# Substitutions in a minibinder against a bacterial aldehyde-activating protein

The target was a bacterial aldehyde-activating protein.

Target sequence: MAEKITVDGRCHCGSIEVTAQVDPGMVVACHCTDCQMIGGGPYRAVATSDAEDFSITGTPSEYIKVAESGNRRIQAFCGDCGTQLYACDENKQRFNIRTGFLNQSAVLVPKKHIFASSALHWVTDIGDKPCFEKGPGSALCQLKQ

Starting binder sequence: MTYEFTVEHEGKTYRVRVEPNGVQYHVYVDPKAKDIEAIFLAVRAWLKERGLRKGRPLQIFNQ

Folding the sequences together gives this model.
């Protein structure tokens, strides 16, 4: 039995708000090359919500990818500030919500990493490099675990 | 079908109109609510009690 929590977040400019219920035990990090390219980073962390547990205020922009099968996959983002919000099927039955804009991101810990065959080799290097508390030139620190 | 009801939250009364639109429910809230989570939970509960919730995400228009 999955225990769901309520999550919420706004895009960076505030024009779009998502409120949903998700299972924190089902959070994943996806390392596929589409996730790397669309997200602009090494992977995308996602929490999944069923349609009846999802709500949105504001109107996101949609980038639609058509797979070889003919399936349409929606990538939703804020058209004003660029914040990545979620991906879903064209029937909007299941939402893969980007955890980075959710207020609960600290507790939405990826439980597994998928498409690891395309993972960038350096994603595990963070402990081997200097860490600064703030911007470059600030005090060195240790990563918290 | 269009559904209309009220939500009471923190001493304020919100008029809510819920209507199917494509694969979604469109939800109109008047007056404008500061606490969207409260509206989300109230509308979900109202729909669940009537067997209407499954399969439809909410698009909320907060007026």
């Amino acid at each position: 039995m999955a225990e769901k929590i309520t999550v919420d977040g706004r895009c960076h400019c505030g024009s779009i708000e998502v409120t949903a219920q998700v299972d924190p035990g089902m959070v994943v990090a996806c390392h596929c090359t589409d996730c790397q390219m669309i997200g602009g980073g090494p992977y995308r962390a996602v929490a999944t919500s069923d349609a009846e547990d999802f709500s949105i205020t504001g109107t996101p922009s949609e980038y639609i990818k058509v797979a070889e099968s003919g399936n349409r996959r929606i990538q939703a983002f804020c058209g004003d500030c660029g914040t990545q919000l979620y991906a879903c099927d064209e029937n909007k039955q299941r939402f893969n919500i980007r955890t980075g804009f959710l207020n609960q991101s600290a507790v939405l810990v990826p439980k597994k990493h998928i498409f690891a065959s395309s993972a960038l080799h350096w994603v595990t290097d963070i402990g081997d490099k200097p860490c600064f508390e703030k911007g470059p030139g600030s005090a060195l620190c240790q990563l918290k675990q | 079908m269009t559904y209309e009801f009220t939500v009471e939250h923190e001493g304020k009364t919100y008029r809510v109109r819920v209507e199917p639109n494509g694969v979604q429910y469109h939800v109109y809230v008047d007056p404008k609510a500061k606490d969207i989570e409260a509206i989300f939970l109230a509308v979900r509960a109202w729909l669940k009690e009537r067997g209407l919730r499954k399969g439809r995400p909410l698009q909320i228009f907060n007026q």

All structures and outcomes here were predicted by computer and judged at the interface, with nothing measured.

## F40M, L58F and I60L

The first mutant changed three hydrophobic binder residues. F40, on helix 1, lay across target T19, A20, Q21, D53, F54 and S55. L58 and I60, on strand 4, both touched target S55 and made backbone hydrogen bonds, L58 with target F54 and I56, and I60 with I56.

It ranked lower than the starting design, which remained the baseline. The binder could not be placed reliably, and no single substitution could be blamed.

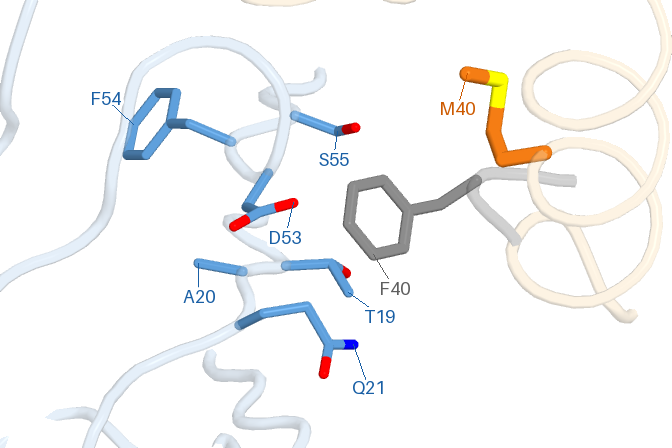
F40M beside target T19, A20, Q21, D53, F54 and S55, with the old side chain gray, the new one orange and target residues blue. In every panel, a dashed line is a polar contact in that particular model; some don't hold up in repeat predictions, and the text doesn't count them.

## L58F

This mutant took L58F alone, putting an aromatic ring where leucine had rested against target S55.

The predicted loss was large, and the binding position became uncertain. Phenylalanine can make the same backbone hydrogen bonds as leucine, so perhaps its ring fitted poorly among the neighbors it had in this version of the binder.

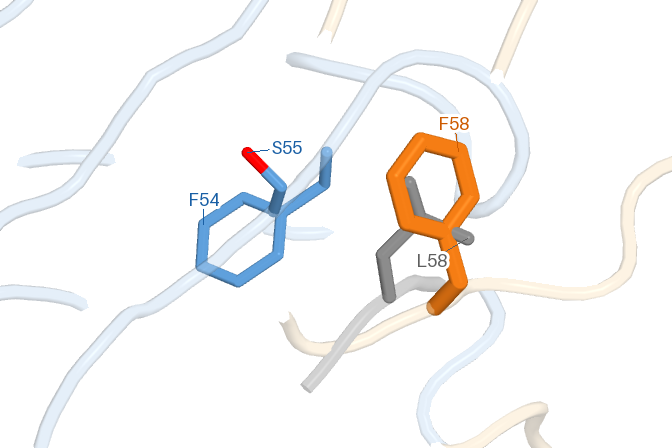
L58F overlaid on the baseline's pose, with target F54 and S55.

## L58W

Binder L58, whose backbone paired with target F54 and I56, next became tryptophan.

Computed binding fell sharply, with no dependable model of the complex. An indole is bulkier than a phenyl ring, and it may have kept the two strands from lining up.

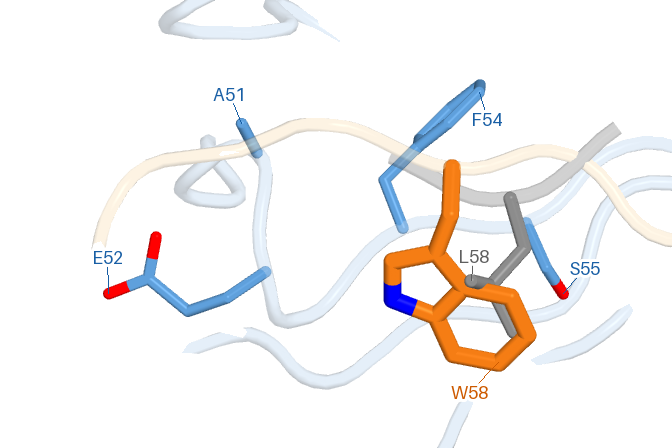
L58W superimposed on the baseline's pose, near target A51, E52, F54 and S55.

## E37F, R44K and R56N

On the binder's helix, E37 touched target T6 and T19, close to the like charge of D8. Binder R44 formed a salt bridge with target D53 and hydrogen bonds to Q21 and the E52 backbone. Binder loop residue R56 only grazed target A51 and E52.

The mutant ranked far lower and had no convincing placement. Lysine keeps arginine's charge but offers less reach and fewer hydrogen bond donors, one possible cause among three substitutions.

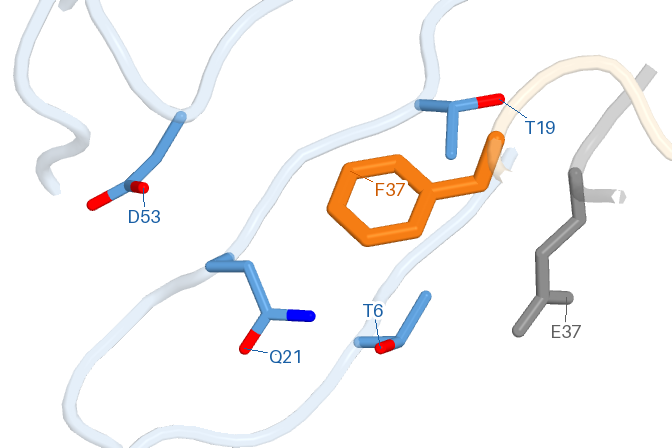
E37F with target T6, T19, Q21 and D53.

## K54Y

Tyrosine replaced binder K54, a loop residue in marginal contact with target E52.

A large predicted loss followed, and the docking was unreliable. So faint a contact did not explain this, although the positive charge may have been useful near acidic target E52 and D53.

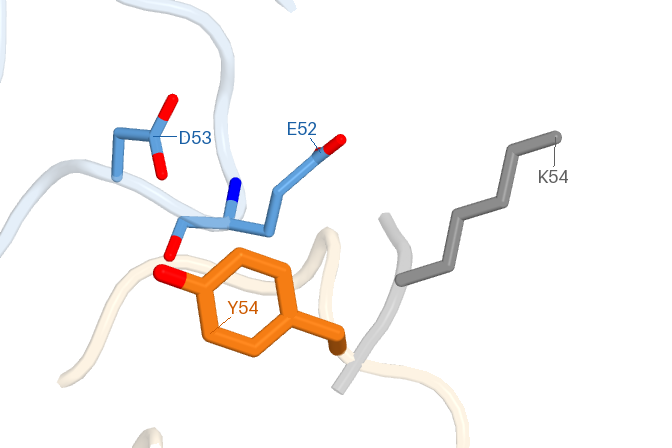
K54Y overlaid on the baseline's pose, beside target E52 and D53.

## F40T and N62H

Binder F40, spread over the target strands around T19 and S55, became threonine. Binder N62, which brushed target T57 from strand 4, became histidine.

Computed binding went far down, leaving no trustworthy contacts to inspect. Threonine covers much less surface than phenylalanine and is less suited to a helix, making it a plausible but unproven cause.

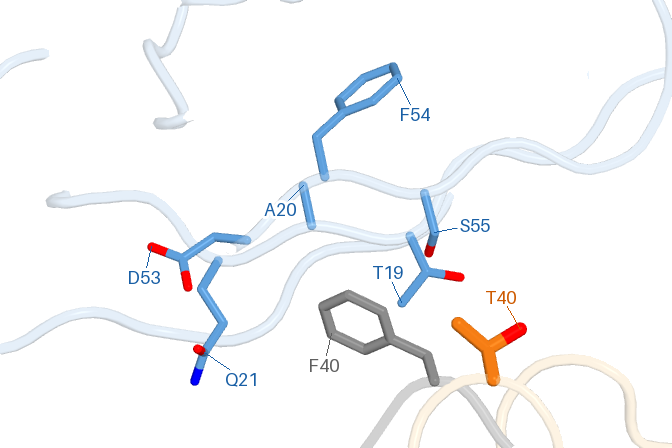
F40T facing target T19, A20, Q21, D53, F54 and S55.

## K54Y, I60Y and N62Y

Three binder residues became tyrosine. I60 had leaned on target S55 and paired with the I56 backbone, while K54 and N62 had only skimmed target E52 and T57, respectively.

This combination ranked far below the baseline, without a clear binding mode. K54Y had produced a large predicted loss alone, so little could be learned about the two strand positions.

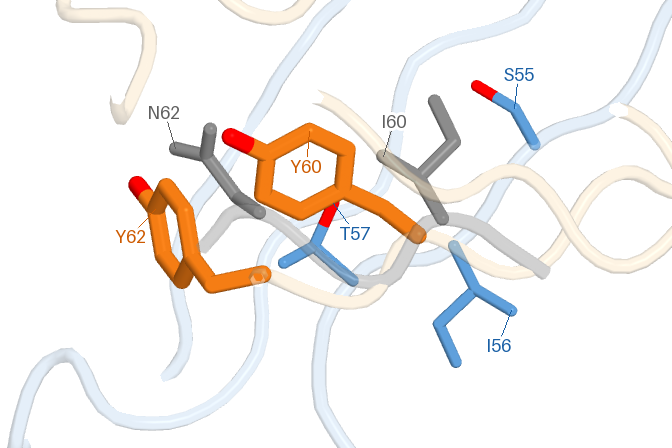
I60Y and N62Y set onto the baseline's pose, with target S55, I56 and T57.

## E37R

This substitution reversed the charge of binder E37, the helix residue that sat against target T6 and T19 with its carboxylate near target D8.

The mutant ranked higher and became the baseline. R37 kept the contacts with both threonines and formed a salt bridge with D8, while binder R44 settled against target Q21. The likely reason was that repulsion had become attraction, with arginine's long aliphatic stem still covering the threonines.

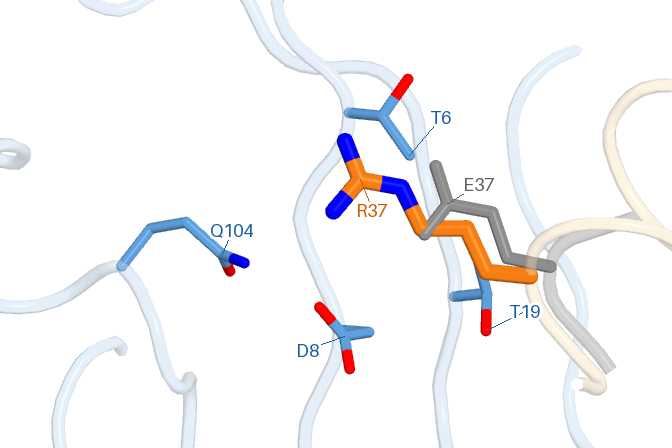
E37R among target T6, D8, T19 and Q104.

## F40R, G55Y and L58Q

With R37 in place, polar residues replaced binder F40 and L58, both of which contacted target S55. Binder G55, a loop residue whose backbone hydrogen-bonded to target Q93, became tyrosine.

The result was a large predicted loss and an unresolved binding position. Removing nonpolar surface from the middle of the interface may have been responsible, though losing glycine's flexibility could also have mattered.

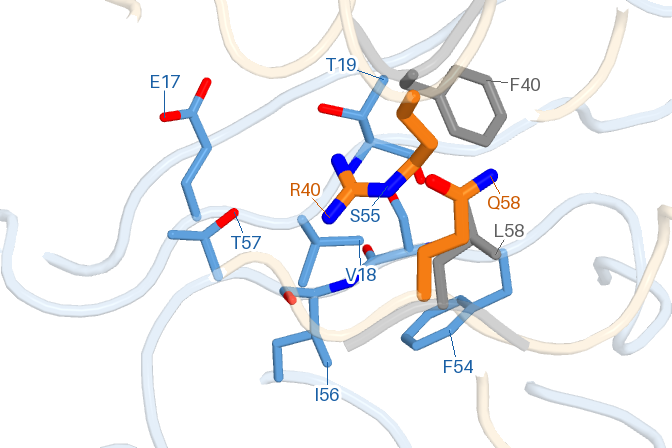
F40R and L58Q overlaid on the baseline's pose, with target E17 to T19 and F54 to T57.

## R53L and P57A

Binder loop residue R53 lay against target E52, hydrogen-bonded to its backbone and formed a salt bridge with target D53. Binder P57, at the start of strand 4, nestled against target A51, F54 and F95.

Computed binding went up, and both substitutions joined E37R in the baseline. L53 still touched target E52 but gave up the polar bonds, and binder R44 lost its packing against target Q21. A57 kept proline's contacts and added a backbone hydrogen bond with target A51. Alanine has the amide hydrogen that proline lacks, so longer strand pairing was a reasonable explanation, although neither substitution was tested alone.

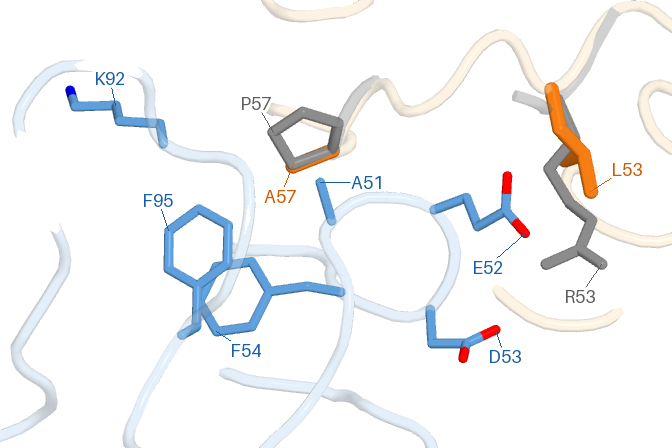
P57A and R53L with target A51, E52, D53, F54, K92 and F95.

## F40W, A57P and Q59R

This mutant enlarged binder F40, then touching target T19, A20, Q21, D53 and S55, and restored proline where A57 bonded to target A51. It also replaced binder Q59, which hydrogen-bonded from strand 4 to the backbone of target I56 and G58.

It ranked far lower, and no credible complex emerged. Proline could not have donated alanine's hydrogen bond, but the larger ring or the missing glutamine might have cost as much or more.

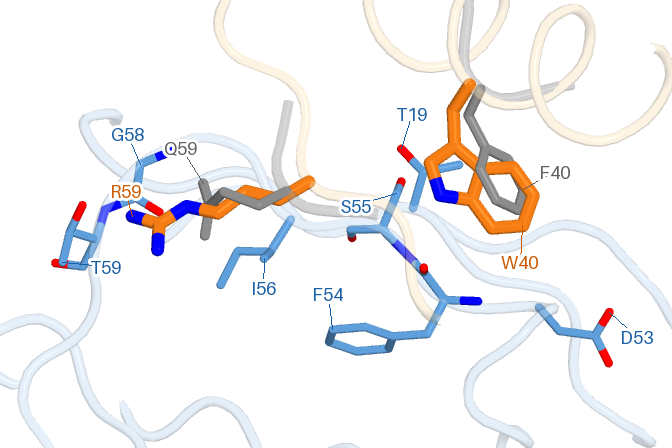
F40W and Q59R superimposed on the baseline's pose, near target T19, D53 to I56, G58 and T59.

## L58F on the E37R, R53L, P57A baseline

Phenylalanine was tried again at binder L58, which still touched target S55 and paired with F54 and I56.

This time the ranking was essentially unchanged, and the baseline kept leucine. F58 preserved the pairing and reached target E52, while binder I36 and L41 picked up target T57 and T6, respectively. However, binder F40 lost target A20 and Q21, and A57 lost its hydrogen bond to target A51. These shifts may have cancelled out. The contrast with the earlier L58F suggested that tolerance for the ring depended on the rest of the binder.

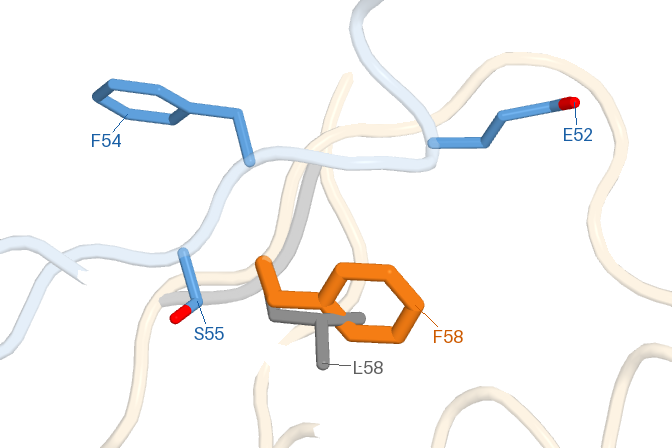
L58F beside target E52, F54 and S55.

## I60F

Farther along strand 4, phenylalanine replaced binder I60, which rested on target S55 and paired with the I56 backbone.

Computed binding went down. F60 kept those interactions and added target T57, and binder Q59 gained packing against target I56. Binder F40 and A57 lost the same contacts as in the preceding mutant, which had held level, so the contacts did not clearly explain the drop.

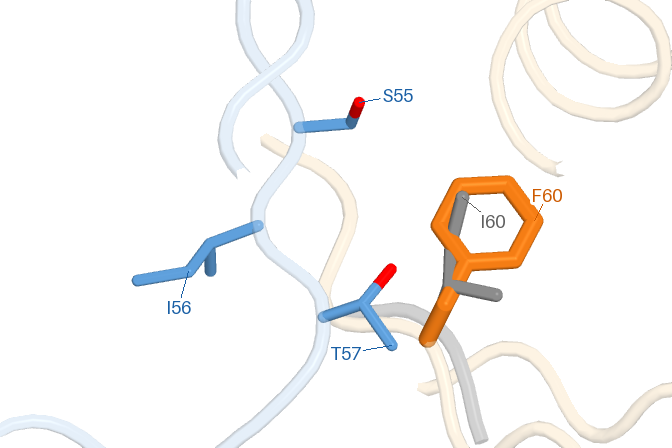
I60F next to target S55, I56 and T57.

## F40W

Here the only substitution was tryptophan for binder F40, the helix residue covering target T19, A20, Q21, D53 and S55.

The predicted loss was large. W40 touched all of those residues plus target F54. On strand 4, however, binder Q59 traded its hydrogen bond to target I56 for simple packing, and binder I60 moved from target S55 to T57. The larger ring probably disturbed the neighboring strand's fit, outweighing its own wider coverage.

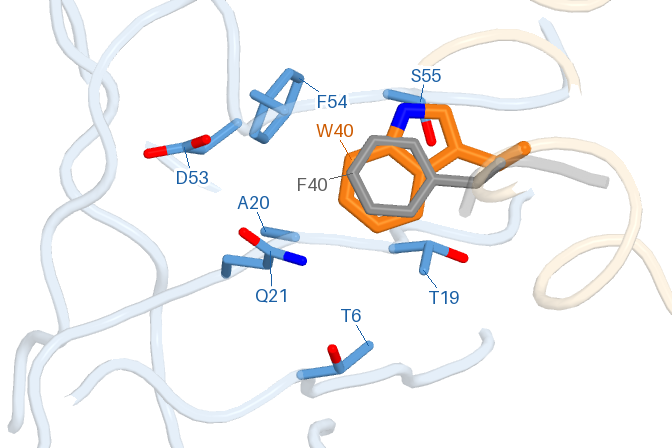
F40W against target T6, T19 to Q21 and D53 to S55.

## L58Y and Q59L

Two neighbors on the binder's strand changed together: L58, beside target S55, and Q59, which hydrogen-bonded to the backbone of target I56 and G58.

The pair ranked far below the baseline, and its placement was doubtful. Leucine's side chain cannot hydrogen-bond as glutamine's does, and tyrosine brings a hydroxyl that is costly to bury, so either could have contributed.

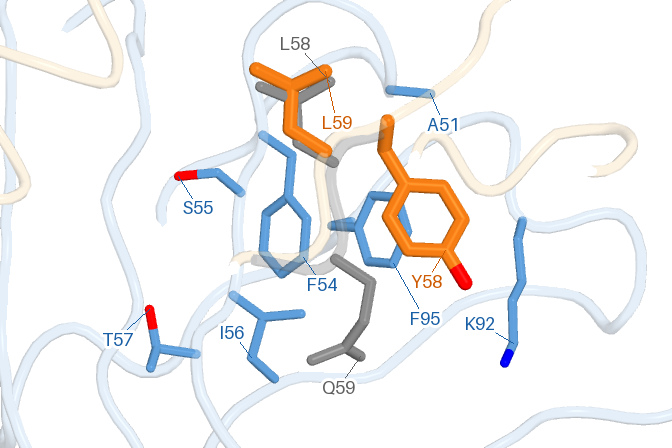
L58Y and Q59L with target A51, F54 to T57, K92 and F95.

## G55R, R56K and L58F

In the binder's loop, G55 and R56 were both in light contact with target A51 and E52, and G55 also with Q93. They were replaced together with binder L58, the strand residue against target S55.

This brought a predicted gain, and all three substitutions entered the baseline. R55 lightly touched target D50, A51, E52 and Q93, while K56 stayed peripheral. F58 again added target E52, and binder I36 reached target T57. Binder F40 lost target A20 and Q21, and A57 lost its bond to target A51.

Since L58F alone had been neutral on this baseline, the loop substitutions seemed to matter, by themselves or together with the ring. Extra positive charge near target D50 and E52 might have helped, though no new salt bridge appeared.

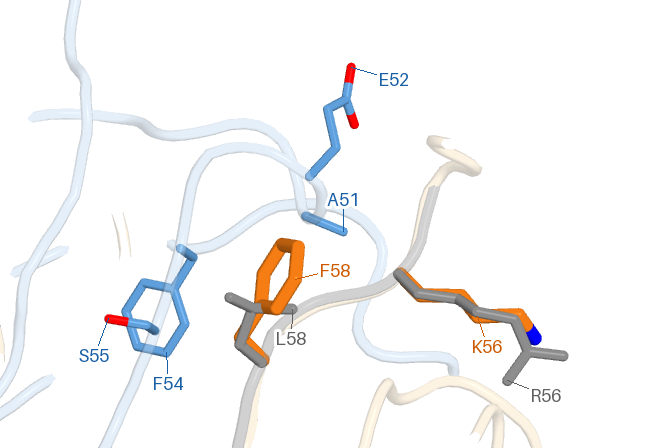
L58F and R56K near target A51, E52, F54 and S55.

## I36H and R44T

Both substitutions fell on the binder's helix. I36 contacted target E17 and T57, and R44 held a salt bridge to target D53 and a hydrogen bond to the E52 backbone.

Computed binding dropped steeply, with no reliable arrangement of the two chains. Threonine is short and uncharged, so losing the salt bridge was a likely factor, while histidine's share remained unknown.

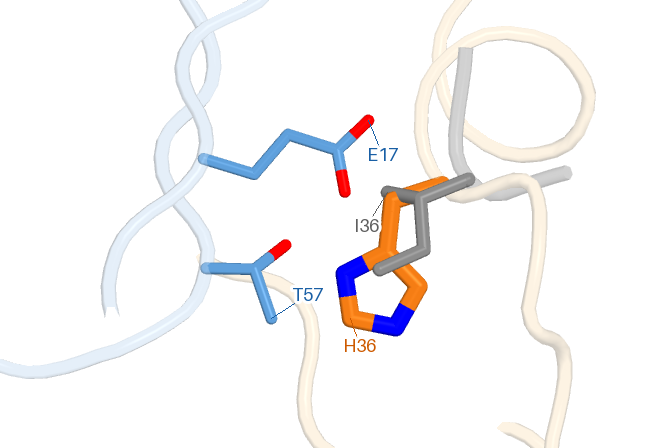
I36H overlaid on the baseline's pose, with target E17 and T57.

## F40Y and F58R

Binder F40, by now against target T19, D53, F54 and S55, acquired a hydroxyl. Binder F58, lying on target E52 and S55, became arginine.

The mutant ranked far lower and could not be docked with confidence. Both substitutions put polar groups into the center of the interface, where shedding water may have cost more than any new bond repaid.

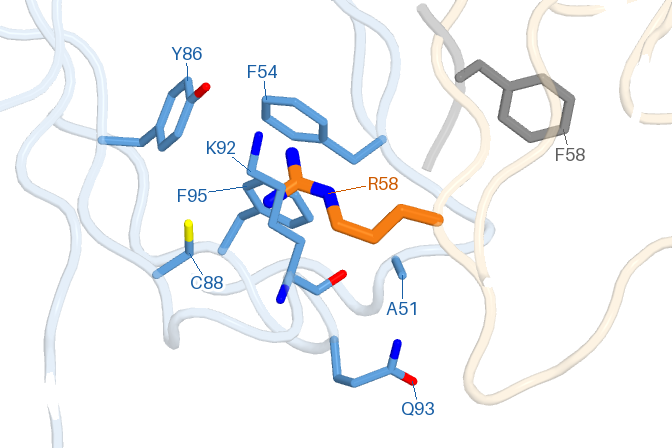
F58R with target A51, F54, Y86, C88, K92, Q93 and F95.

## H26D

Aspartate replaced binder H26, a strand 3 residue with no consistent target contact.

Computed binding stayed about level, and the baseline kept histidine. D26 made no lasting contact either, presumably because the position lay outside the interface.

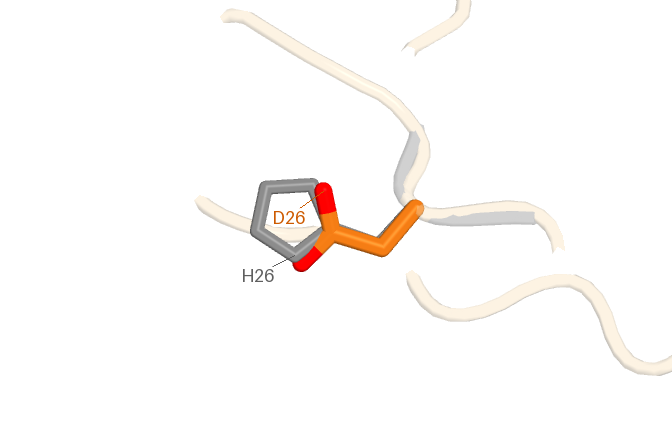
H26D, with no target residue near enough to be shown.

## The best design and what the predictions favored

The best design carried E37R, R53L, G55R, R56K, P57A and L58F. It ranked far higher than the starting design, and its interface was predicted with confidence.

Final binder sequence: MTYEFTVEHEGKTYRVRVEPNGVQYHVYVDPKAKDIRAIFLAVRAWLKERGLLKRKAFQIFNQ

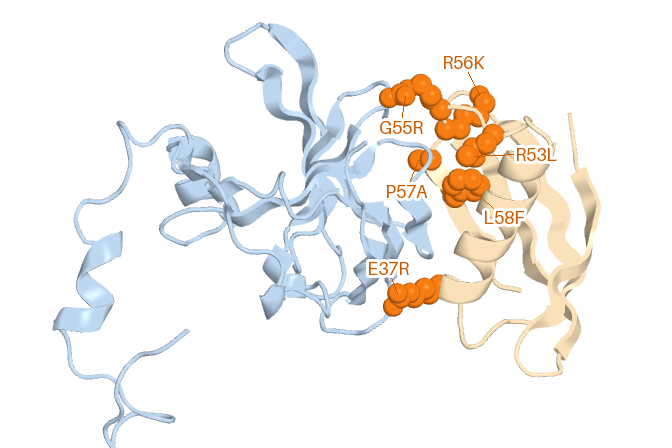
The whole final complex, with the target pale blue, the binder pale orange and side chains that differ from the start as orange spheres.

The predictions favored a binder strand paired with the backbone of target F54 and I56. On that strand, a small alanine at 57 sat against target A51, F54 and F95, glutamine at 59 bonded to the target backbone, and isoleucine at 60 outranked phenylalanine. Binder position 58 suited leucine, or phenylalanine once the earlier substitutions were in place.

On the binder's helix, they favored phenylalanine at 40, over target T19 and S55, flanked by arginines at 37 and 44 that met target D8 and D53. Reversing the charge at 37 was the only predicted gain traced to a single substitution. Nonpolar binder residues V23, I36, L41 and L53 completed the packing, and a basic loop at binder positions 54 to 56 lay near the target's acidic D50 and E52.

The clearest things to avoid in the binder were an acidic residue facing target D8, tryptophan at 40 or 58, and tyrosine in place of K54. Polar residues at 40 or 58 and replacements of R44 or Q59 also accompanied large predicted losses, though they were only tried in combinations.